# Redesigning a minibinder against trafficking protein particle complex subunit 6B

The target is trafficking protein particle complex subunit 6B from Digenea.

Target sequence: MPSQAPPYDAFDALLTEVVRYACKSTENSHAPDSLRNQLLDSIGFDVGQRLIERYTKDHSRFVTELDVVKYVCTEFWSSVFHKQVDTLKTNYQDMYVLFVSDFCLLERLSRGTQYLPEATKYLSFPTGLLRGALHSLGLSCSVSVDCEKLPSCKFIVKVHRTV

Starting binder: MAKKKKLVEVLSELKLTKKEAKEVKKSFKEILKAMKKVKKELKSMKGSKETERRRFVVDELSKDIKKLIKYLEKHNKEFNDLEDDDD

Co-folded model of the target and the binder:
Amino acid sequence: MPSQAPPYDAFDALLTEVVRYACKSTENSHAPDSLRNQLLDSIGFDVGQRLIERYTKDHSRFVTELDVVKYVCTEFWSSVFHKQVDTLKTNYQDMYVLFVSDFCLLERLSRGTQYLPEATKYLSFPTGLLRGALHSLGLSCSVSVDCEKLPSCKFIVKVHRTV
Amino acid sequence: MAKKKKLVEVLSELKLTKKEAKEVKKSFKEILKAMKKVKKELKSMKGSKETERRRFVVDELSKDIKKLIKYLEKHNKEFNDLEDDDD
């Protein structure tokens, strides 16, 4: 909603540059893409964990797992990316799908000149960010991402429960 | 309980060459410079919940980038002994 958050352009450019930098710096090495993505995911995990701890230190307890995910989709997501997750779907068991349209980290990829596989490199940081935030709130999960049409994507959260 | 893998352990698993480590360190320093500029701009603006949260994001990212730079600086000297350039 608020595209007027200052300094919106400079901050978004910084986040994009962190992602692009990590991708660019490791392209000239023999390290596999999966290890490079792991670094971005790990940075995201650390940042997400510490941000959620800061944001929720005075927050009343969440009642349900769904309440936790809703908080991450609204308050947390907007604190980093300036808007909420657009749509949340769940099977009410162990899976949540977070739909994001016009995602800021994907805006610089040309819809007509970029391939979807290239987009996944830009999504490792936000994937880690979600996983870190959710883990800090007590949800052990894995997070994957699917991008069917730029600049939109969906994050798939699979909750892992041990009986 | 599952332990979180430390950020520097992930970086070490990339097995960067000496040249790559130098390039990564230089780029991380450029990012820190940009982060300081963004933080200064946020500080000069009228205070708000949104501005404060953006400063928090910059702070947390900066902590990790600084940690990675320190690791690379420490191990840059050790890379001289462990692995030559590929040329």
């Amino acid at each position: 909603m608020p595209s007027q958050a200052p300094p919106y352009d400079a901050f978004d450019a910084l986040l994009t540059e962190v992602v692009r930098y990590a991708c660019k710096s490791t392209e000239n090495s023999h390290a596999p893409d999966s290890l490079r993505n792991q670094l971005l995911d790990s940075i995201g995990f650390d940042v997400g964990q510490r941000l959620i701890e800061r944001y929720t230190k005075d927050h009343s307890r969440f009642v349900t797992e769904l309440d936790v995910v809703k908080y991450v989709c609204t308050e947390f997501w907007s604190s980093v990316f300036h808007k909420q997750v657009d749509t949340l779907k769940t099977n009410y068991q162990d899976m949540y799908v977070l739909f994001v349209s016009d995602f800021c980290l994907l805006e610089r990829l040309s819809r007509g000149t970029q391939y979807l596989p290239e987009a996944t490199k830009y999504l490792s940081f936000p994937t880690g960010l979600l996983r870190g935030a959710l883990h800090s709130l007590g949800l052990s999960c894995s997070v994957s991402v699917d991008c069917e049409k730029l600049p939109s994507c969906k994050f798939i959260v699979k909750v892992h429960r041990t009986v | 309980m599952a332990k979180k893998k430390k950020l520097v352990e992930v970086l070490s698993e990339l097995k960067l060459t000496k040249k790559e480590a130098k390039e990564v360190k230089k780029s991380f320093k450029e990012i820190l410079k940009a982060m300081k500029k963004v933080k200064k701009e946020l500080k000069s603006m009228k205070g708000s919940k949104e501005t404060e949260r953006r400063r928090f994001v910059v702070d947390e990212l900066s902590k990790d980038i600084k940690k990675l730079i320190k690791y690379l600086e420490k191990h840059n000297k050790e890379f001289n002994d462990l692995e030559d350039d590929d040329d």

All structures and binding effects here are computed from modelled interfaces, not measured.

## Lysine 4 to alanine

The first candidate shortens Lys4, a binder loop residue resting against target Phe45. The substitution is predicted to weaken binding and is dropped. The binder can no longer be placed reliably on the target, so contacts cannot explain the loss.

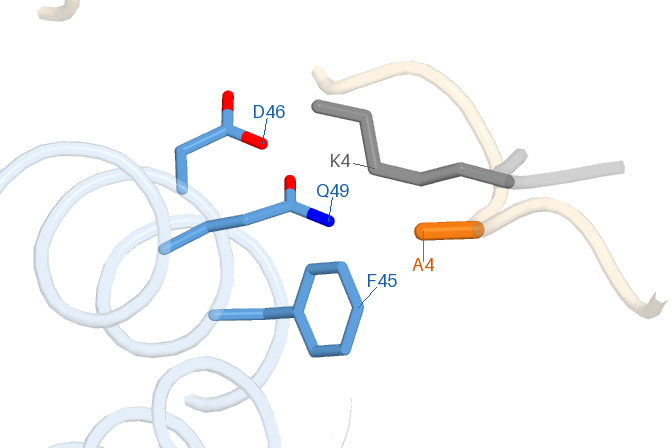
Lysine 4 (gray) to alanine (orange), with target Phe45, Asp46 and Gln49 in blue. Here and below, any dashes link polar atoms that lie close in one sampled model; the description keeps to bonds found in a majority of the models.

## Leucine 7 to alanine

Leu7, in the binder's first helix, lies against target Ser42 and Ile43. With alanine here, the modelled interface improves, making this the best design so far. Ala7 only grazes the target, while binder Lys5 gains a backbone hydrogen bond to Ser42. A smaller side chain may let the backbone settle closer.

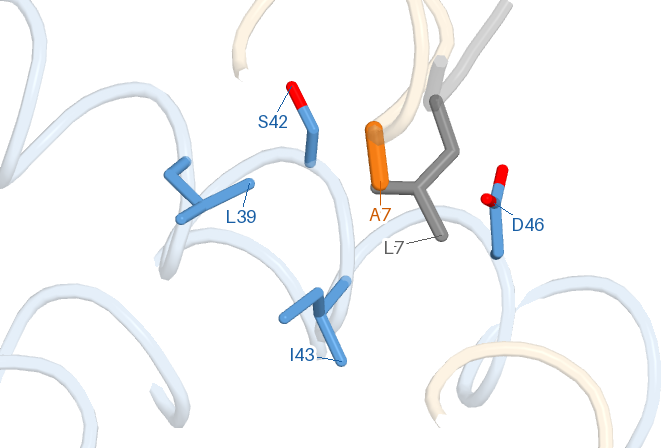
Leucine 7 to alanine, with target Leu39, Ser42, Ile43 and Asp46.

## Lysine 4 to alanine, alongside Ala7

Binder Lys4, still touching target Phe45, is shortened again in the new background. The predicted loss is large, and lysine stays. Ala4 keeps the Phe45 contact, but distant interactions disappear, including binder Asp59's salt bridge to target Arg54. The lysine may help position the whole binder.

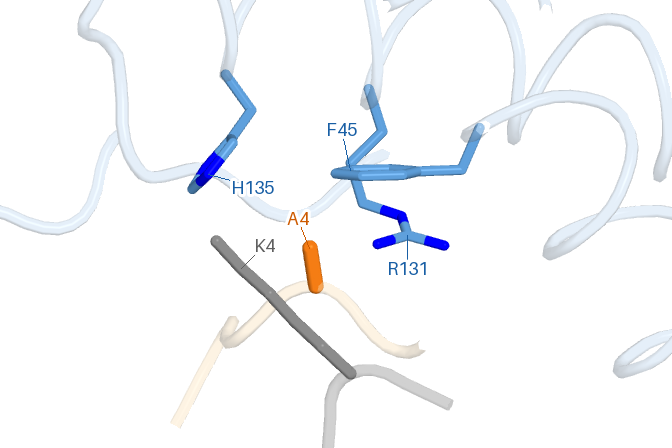
Lysine 4 to alanine, with target Phe45, Arg131 and His135.

## Lysine 63 to glutamate

This candidate reverses the charge of Lys63, which sits in the binder's third helix near the similarly positive target Arg54. It is expected to hurt and is set aside. Glu63 brushes target Arg50 without forming a salt bridge, and the contacts leave the loss unexplained.

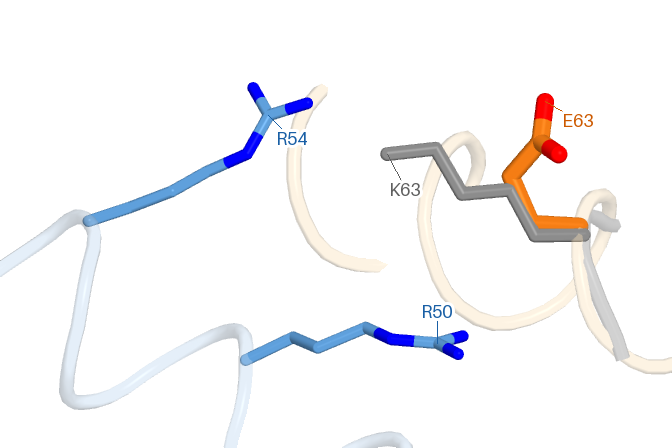
Lysine 63 to glutamate, with target Arg50 and Arg54.

## Lysine 5 to glutamate and valine 10 to leucine

Binder loop residue Lys5 makes a backbone hydrogen bond to target Ser42, and Val10 in the first helix meets target Gln38 and Leu39. Together the substitutions are predicted to impair binding, so neither is kept. Leu10 retains valine's partners, but Glu5 has no lasting contact and binder Lys4 leaves target Phe45. A disturbed loop is plausible, though neither substitution is tested alone.

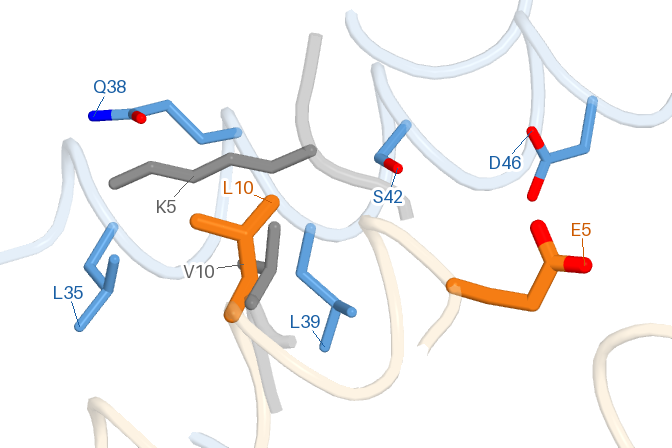
Valine 10 to leucine and lysine 5 to glutamate, with target Gln38, Leu39 and Ser42.

## Valine 24 to alanine

Val24, in the binder's second helix, leans on target Ser25. Alanine leaves predicted binding about the same and is not adopted. It only skims Ser25, suggesting that this packing contributes little.

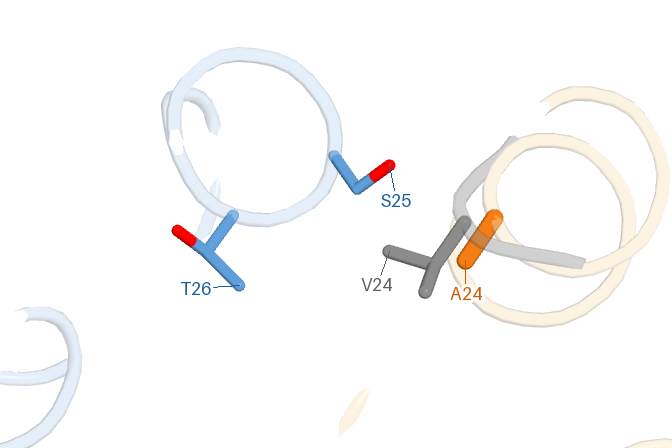
Valine 24 to alanine, with target Ser25 and Thr26.

## Leucine 11 to glycine and leucine 61 to isoleucine

Binder Leu11, in the first helix, touches target Leu39, while Leu61, in the third, touches target Val47. The modelled interface deteriorates sharply, and both leucines remain. No dependable binding arrangement emerges. Glycine and the beta-branched isoleucine both favor helices less than leucine does, so either could contribute.

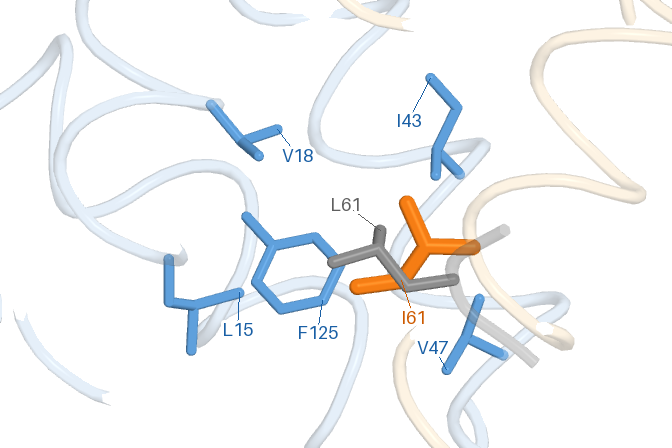
Leucine 61 to isoleucine, with target Leu15, Val47 and Phe125.

## Valine 10 to leucine, isoleucine 31 to leucine, alanine 34 to lysine and phenylalanine 79 to leucine

Binder Val10 contacts target Gln38 and Leu39. In the binder's second helix, Ile31 meets target Val18 and Tyr21, and Ala34 just reaches target Leu14. Phe79, in its third helix, has no stable target partner.

The combination is predicted to strengthen binding, and all four substitutions carry forward. Leu10 extends to target Leu35, Leu31 adds target Glu17, and Lys34 forms a salt bridge with that glutamate. Broader packing and charge pairing probably help, but no single substitution can take the credit.

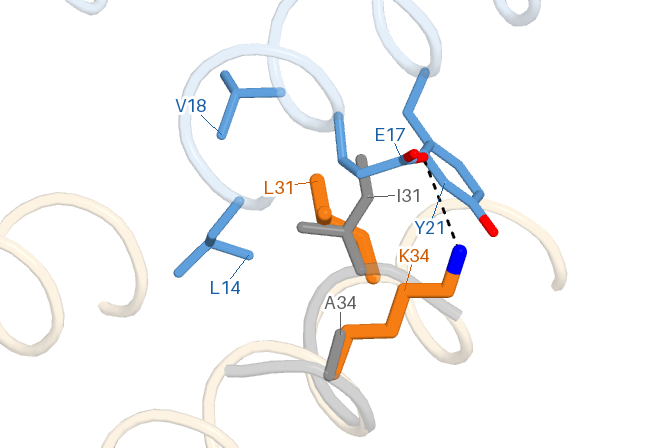
Isoleucine 31 to leucine and alanine 34 to lysine, with target Glu17, Val18 and Tyr21.

## Glutamate 23 to threonine and leucine 31 to lysine

In the binder's second helix, Glu23 lightly touches target Asn28, and Leu31 nestles against target Glu17, Val18 and Tyr21. This pair brings a large predicted loss and is discarded. Thr23 has no consistent partner, while Lys31 forms a salt bridge with Glu17 but loses Val18. The charge pair may not repay the lost nonpolar packing, although Thr23 could share the blame.

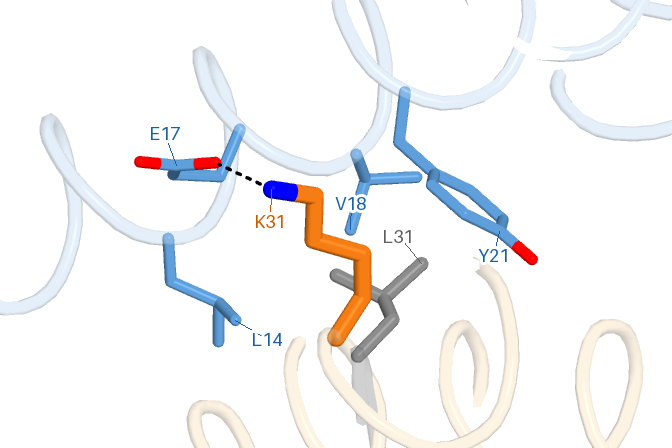
Leucine 31 to lysine, with target Glu17, Val18 and Tyr21.

## Valine 57 to phenylalanine

Val57, in the binder's third helix, sits among target Phe11, Leu51 and Val80. Predicted binding is essentially unchanged with phenylalanine, so the candidate is not adopted. The ring also reaches target Leu15, Phe125 and Leu129, but binder Glu60 loses its contact with target Val47 and its salt bridge to target Arg54. These effects may cancel.

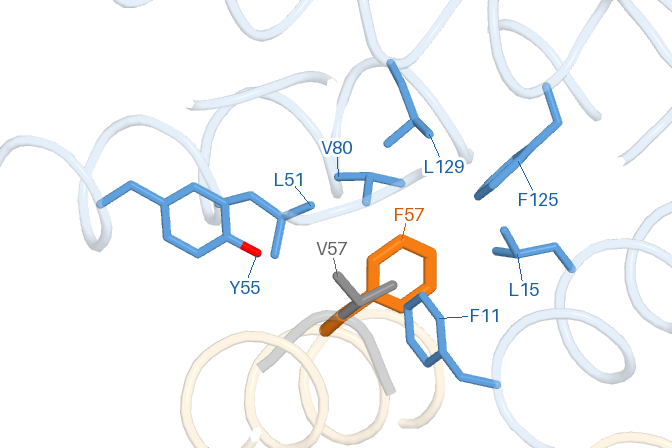
Valine 57 to phenylalanine, with target Phe11, Leu15, Leu51, Val80 and Phe125.

## Leucine 31 to valine

Binder Leu31, which spans target Glu17, Val18 and Tyr21, now changes alone. Valine is predicted to weaken binding, and leucine stays. Val31 holds only Tyr21, suggesting that this position needs reach as well as nonpolar character.

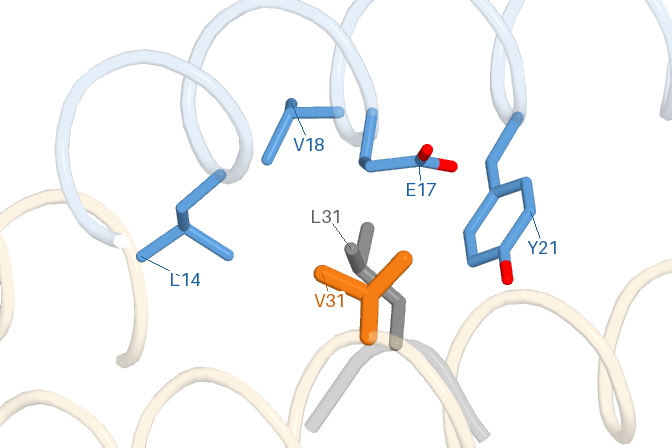
Leucine 31 to valine, with target Glu17, Val18 and Tyr21.

## Valine 58 to glutamine

Val58, in the binder's third helix, presses against target Phe11. Glutamine is expected to hurt badly and is rejected. Gln58 touches target Leu14 instead, and salt bridges from binder Arg53 to target Glu75 and binder Glu60 to target Arg54 vanish. A longer, polar side chain probably suits this nonpolar patch poorly and shifts the helix.

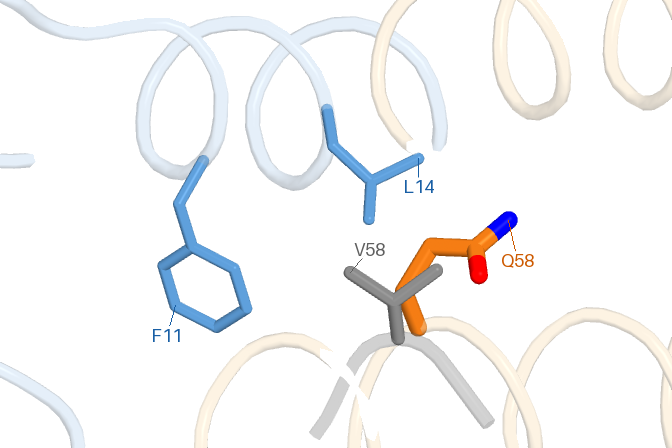
Valine 58 to glutamine, with target Phe11 and Leu14.

## Methionine 1 to valine and valine 38 to methionine

The binder's terminal Met1 grazes target His135, and Val38 in its second helix contacts target Phe11 and Leu14. There is no clear predicted gain or loss, and neither substitution is retained. Val1 remains peripheral. Met38 adds target Ala10, but binder Val58 loses Phe11, perhaps an even trade.

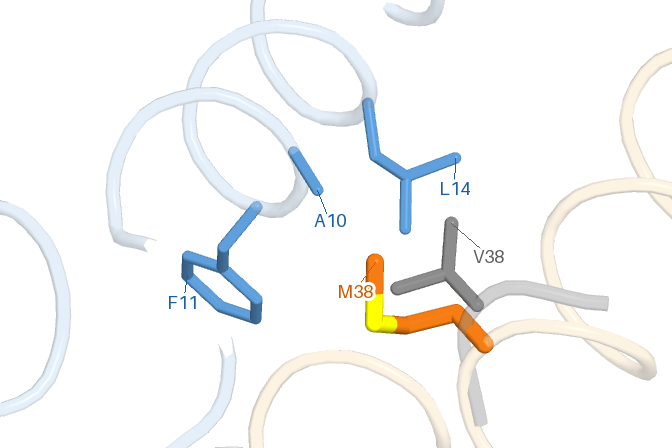
Valine 38 to methionine, with target Ala10, Phe11 and Leu14.

## Glutamate 50 to leucine and arginine 54 to glutamine

In the third helix, binder Glu50 scarcely reaches target His82, whereas binder Arg54 hydrogen-bonds to it and lies against both it and target Phe11. The candidate is predicted to impair binding severely and is dropped. Its placement is too uncertain to interpret. Losing the arginine's contacts is a possible cause, but the two effects cannot be separated.

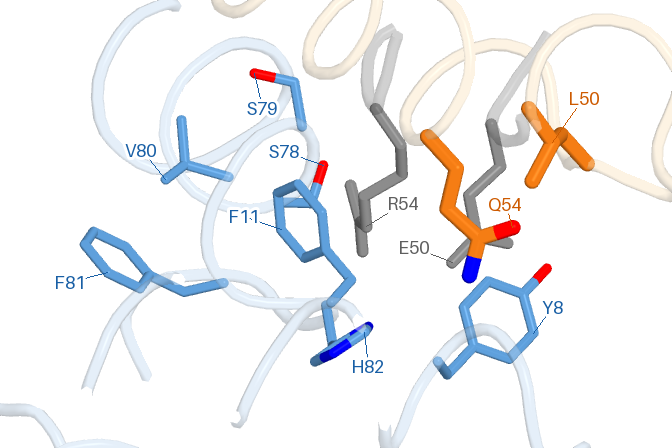
Arginine 54 to glutamine and glutamate 50 to leucine, overlaid on the earlier design's pose, with target Phe11 and His82.

## Arginine 53 to asparagine and lysine 63 to serine

On the same helix, binder Arg53 touches target Tyr55 and Ser79 and forms a salt bridge with Glu75. Binder Lys63 lies near target Arg54. The modelled interface deteriorates greatly, so both original residues stay. Asn53 keeps only Tyr55, and Ser63 makes no persistent contact. The lost salt bridge may matter, though replacing Lys63 was also unfavorable earlier.

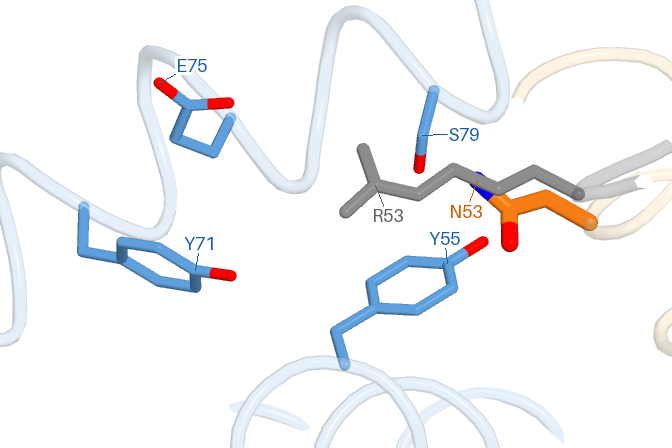
Arginine 53 to asparagine, with target Tyr55, Glu75 and Ser79.

## Phenylalanine 56 to glutamate and valine 57 to phenylalanine

Phe56, in the binder's third helix, rests on target Arg54 and Tyr55, while its neighbor Val57 meets target Phe11, Leu51 and Val80. The pair is expected to help and joins the best design so far. Glu56 forms a salt bridge with target Arg54, and Phe57 adds target Leu15, Val47 and Phe125. Because Phe57 alone made little difference, the gain likely depends on Glu56, either by itself or together with the ring.

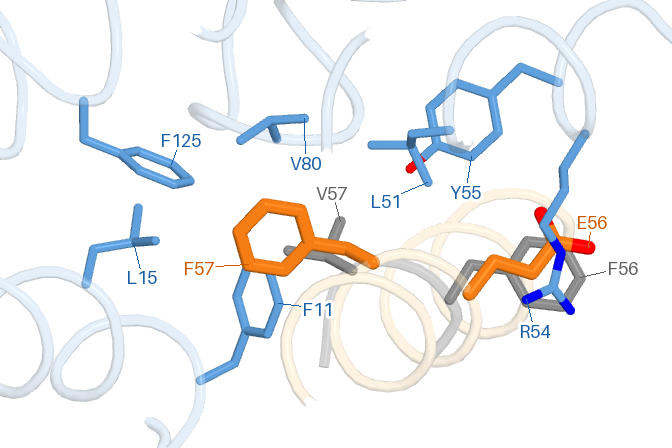
Valine 57 to phenylalanine and phenylalanine 56 to glutamate, with target Phe11, Leu51, Arg54 and Phe125.

## Alanine 7 to serine and arginine 53 to methionine

Binder Ala7 makes a backbone hydrogen bond to target Ser42. Binder Arg53 now hydrogen-bonds to target Tyr55, Tyr71 and Ser79, besides pairing with Glu75. A large predicted loss rules this candidate out. Ser7 preserves its bond, and Met53 still touches Tyr55 and Ser79, but the salt bridge and the hydrogen bonds to Tyr71 and Ser79 are gone. This points to arginine's charged tip, without excluding an effect of serine.

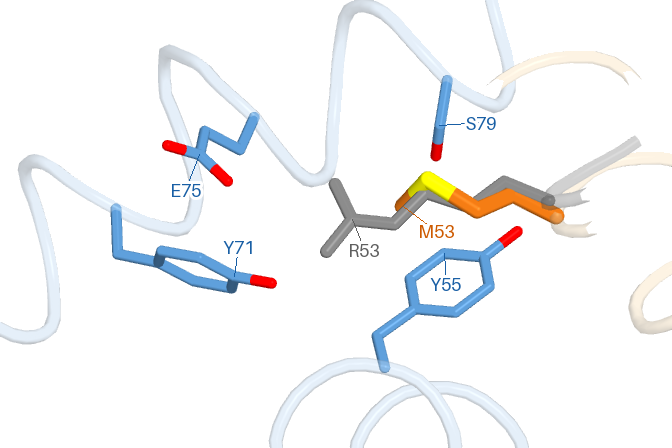
Arginine 53 to methionine, with target Tyr55, Tyr71, Glu75 and Ser79.

## The final design and what the target favors

The best design overall is the candidate that introduces Glu56 with Phe57. It also carries Ala7, Leu10, Leu31, Lys34 and Leu79, and is predicted to bind far better than the start, with a confidently modelled interface.

Final binder: MAKKKKAVELLSELKLTKKEAKEVKKSFKELLKKMKKVKKELKSMKGSKETERRREFVDELSKDIKKLIKYLEKHNKELNDLEDDDD

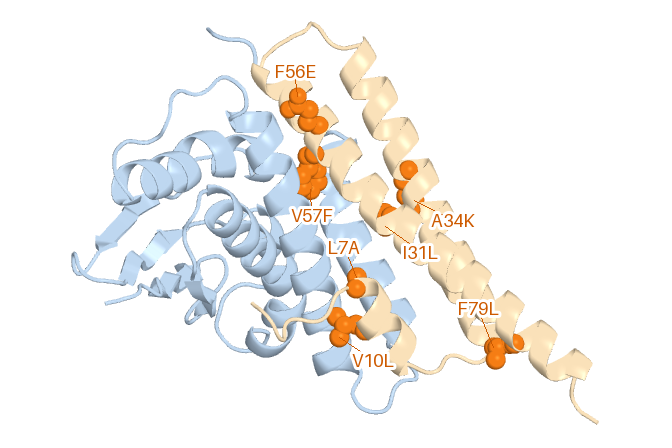
The final complex, with the target pale blue, the binder pale orange and the substituted side chains as orange spheres.

The predictions favor nonpolar packing bordered by complementary charges. In the binder's third helix, nonpolar residues at 57, 58 and 61 cover the patch around target Phe11, Val47 and Leu51, with either valine or phenylalanine tolerated at 57. Binder Glu56, Asp59, Glu60 and Asp64 supply acidic partners for target Arg50 and Arg54. Arginines at binder positions 53 and 54 reach target Glu75 and His82, respectively.

In the second helix, the models favor leucine at 31 against target Val18 and Tyr21, accompanied by lysine at 34 opposite target Glu17. Near the binder's amino terminus, they favor lysine at 4, a small residue at 7 beside target Ser42, and a nonpolar residue at 10.

The predictions argue against alanine at binder position 4, a shorter side chain at 31, polar glutamine at 58 and charge reversal at 63. With less certainty, because these came in pairs, they also disfavor glutamate at 5, lysine at 31, glycine at 11 with isoleucine at 61, and replacing the arginine at 53 or 54.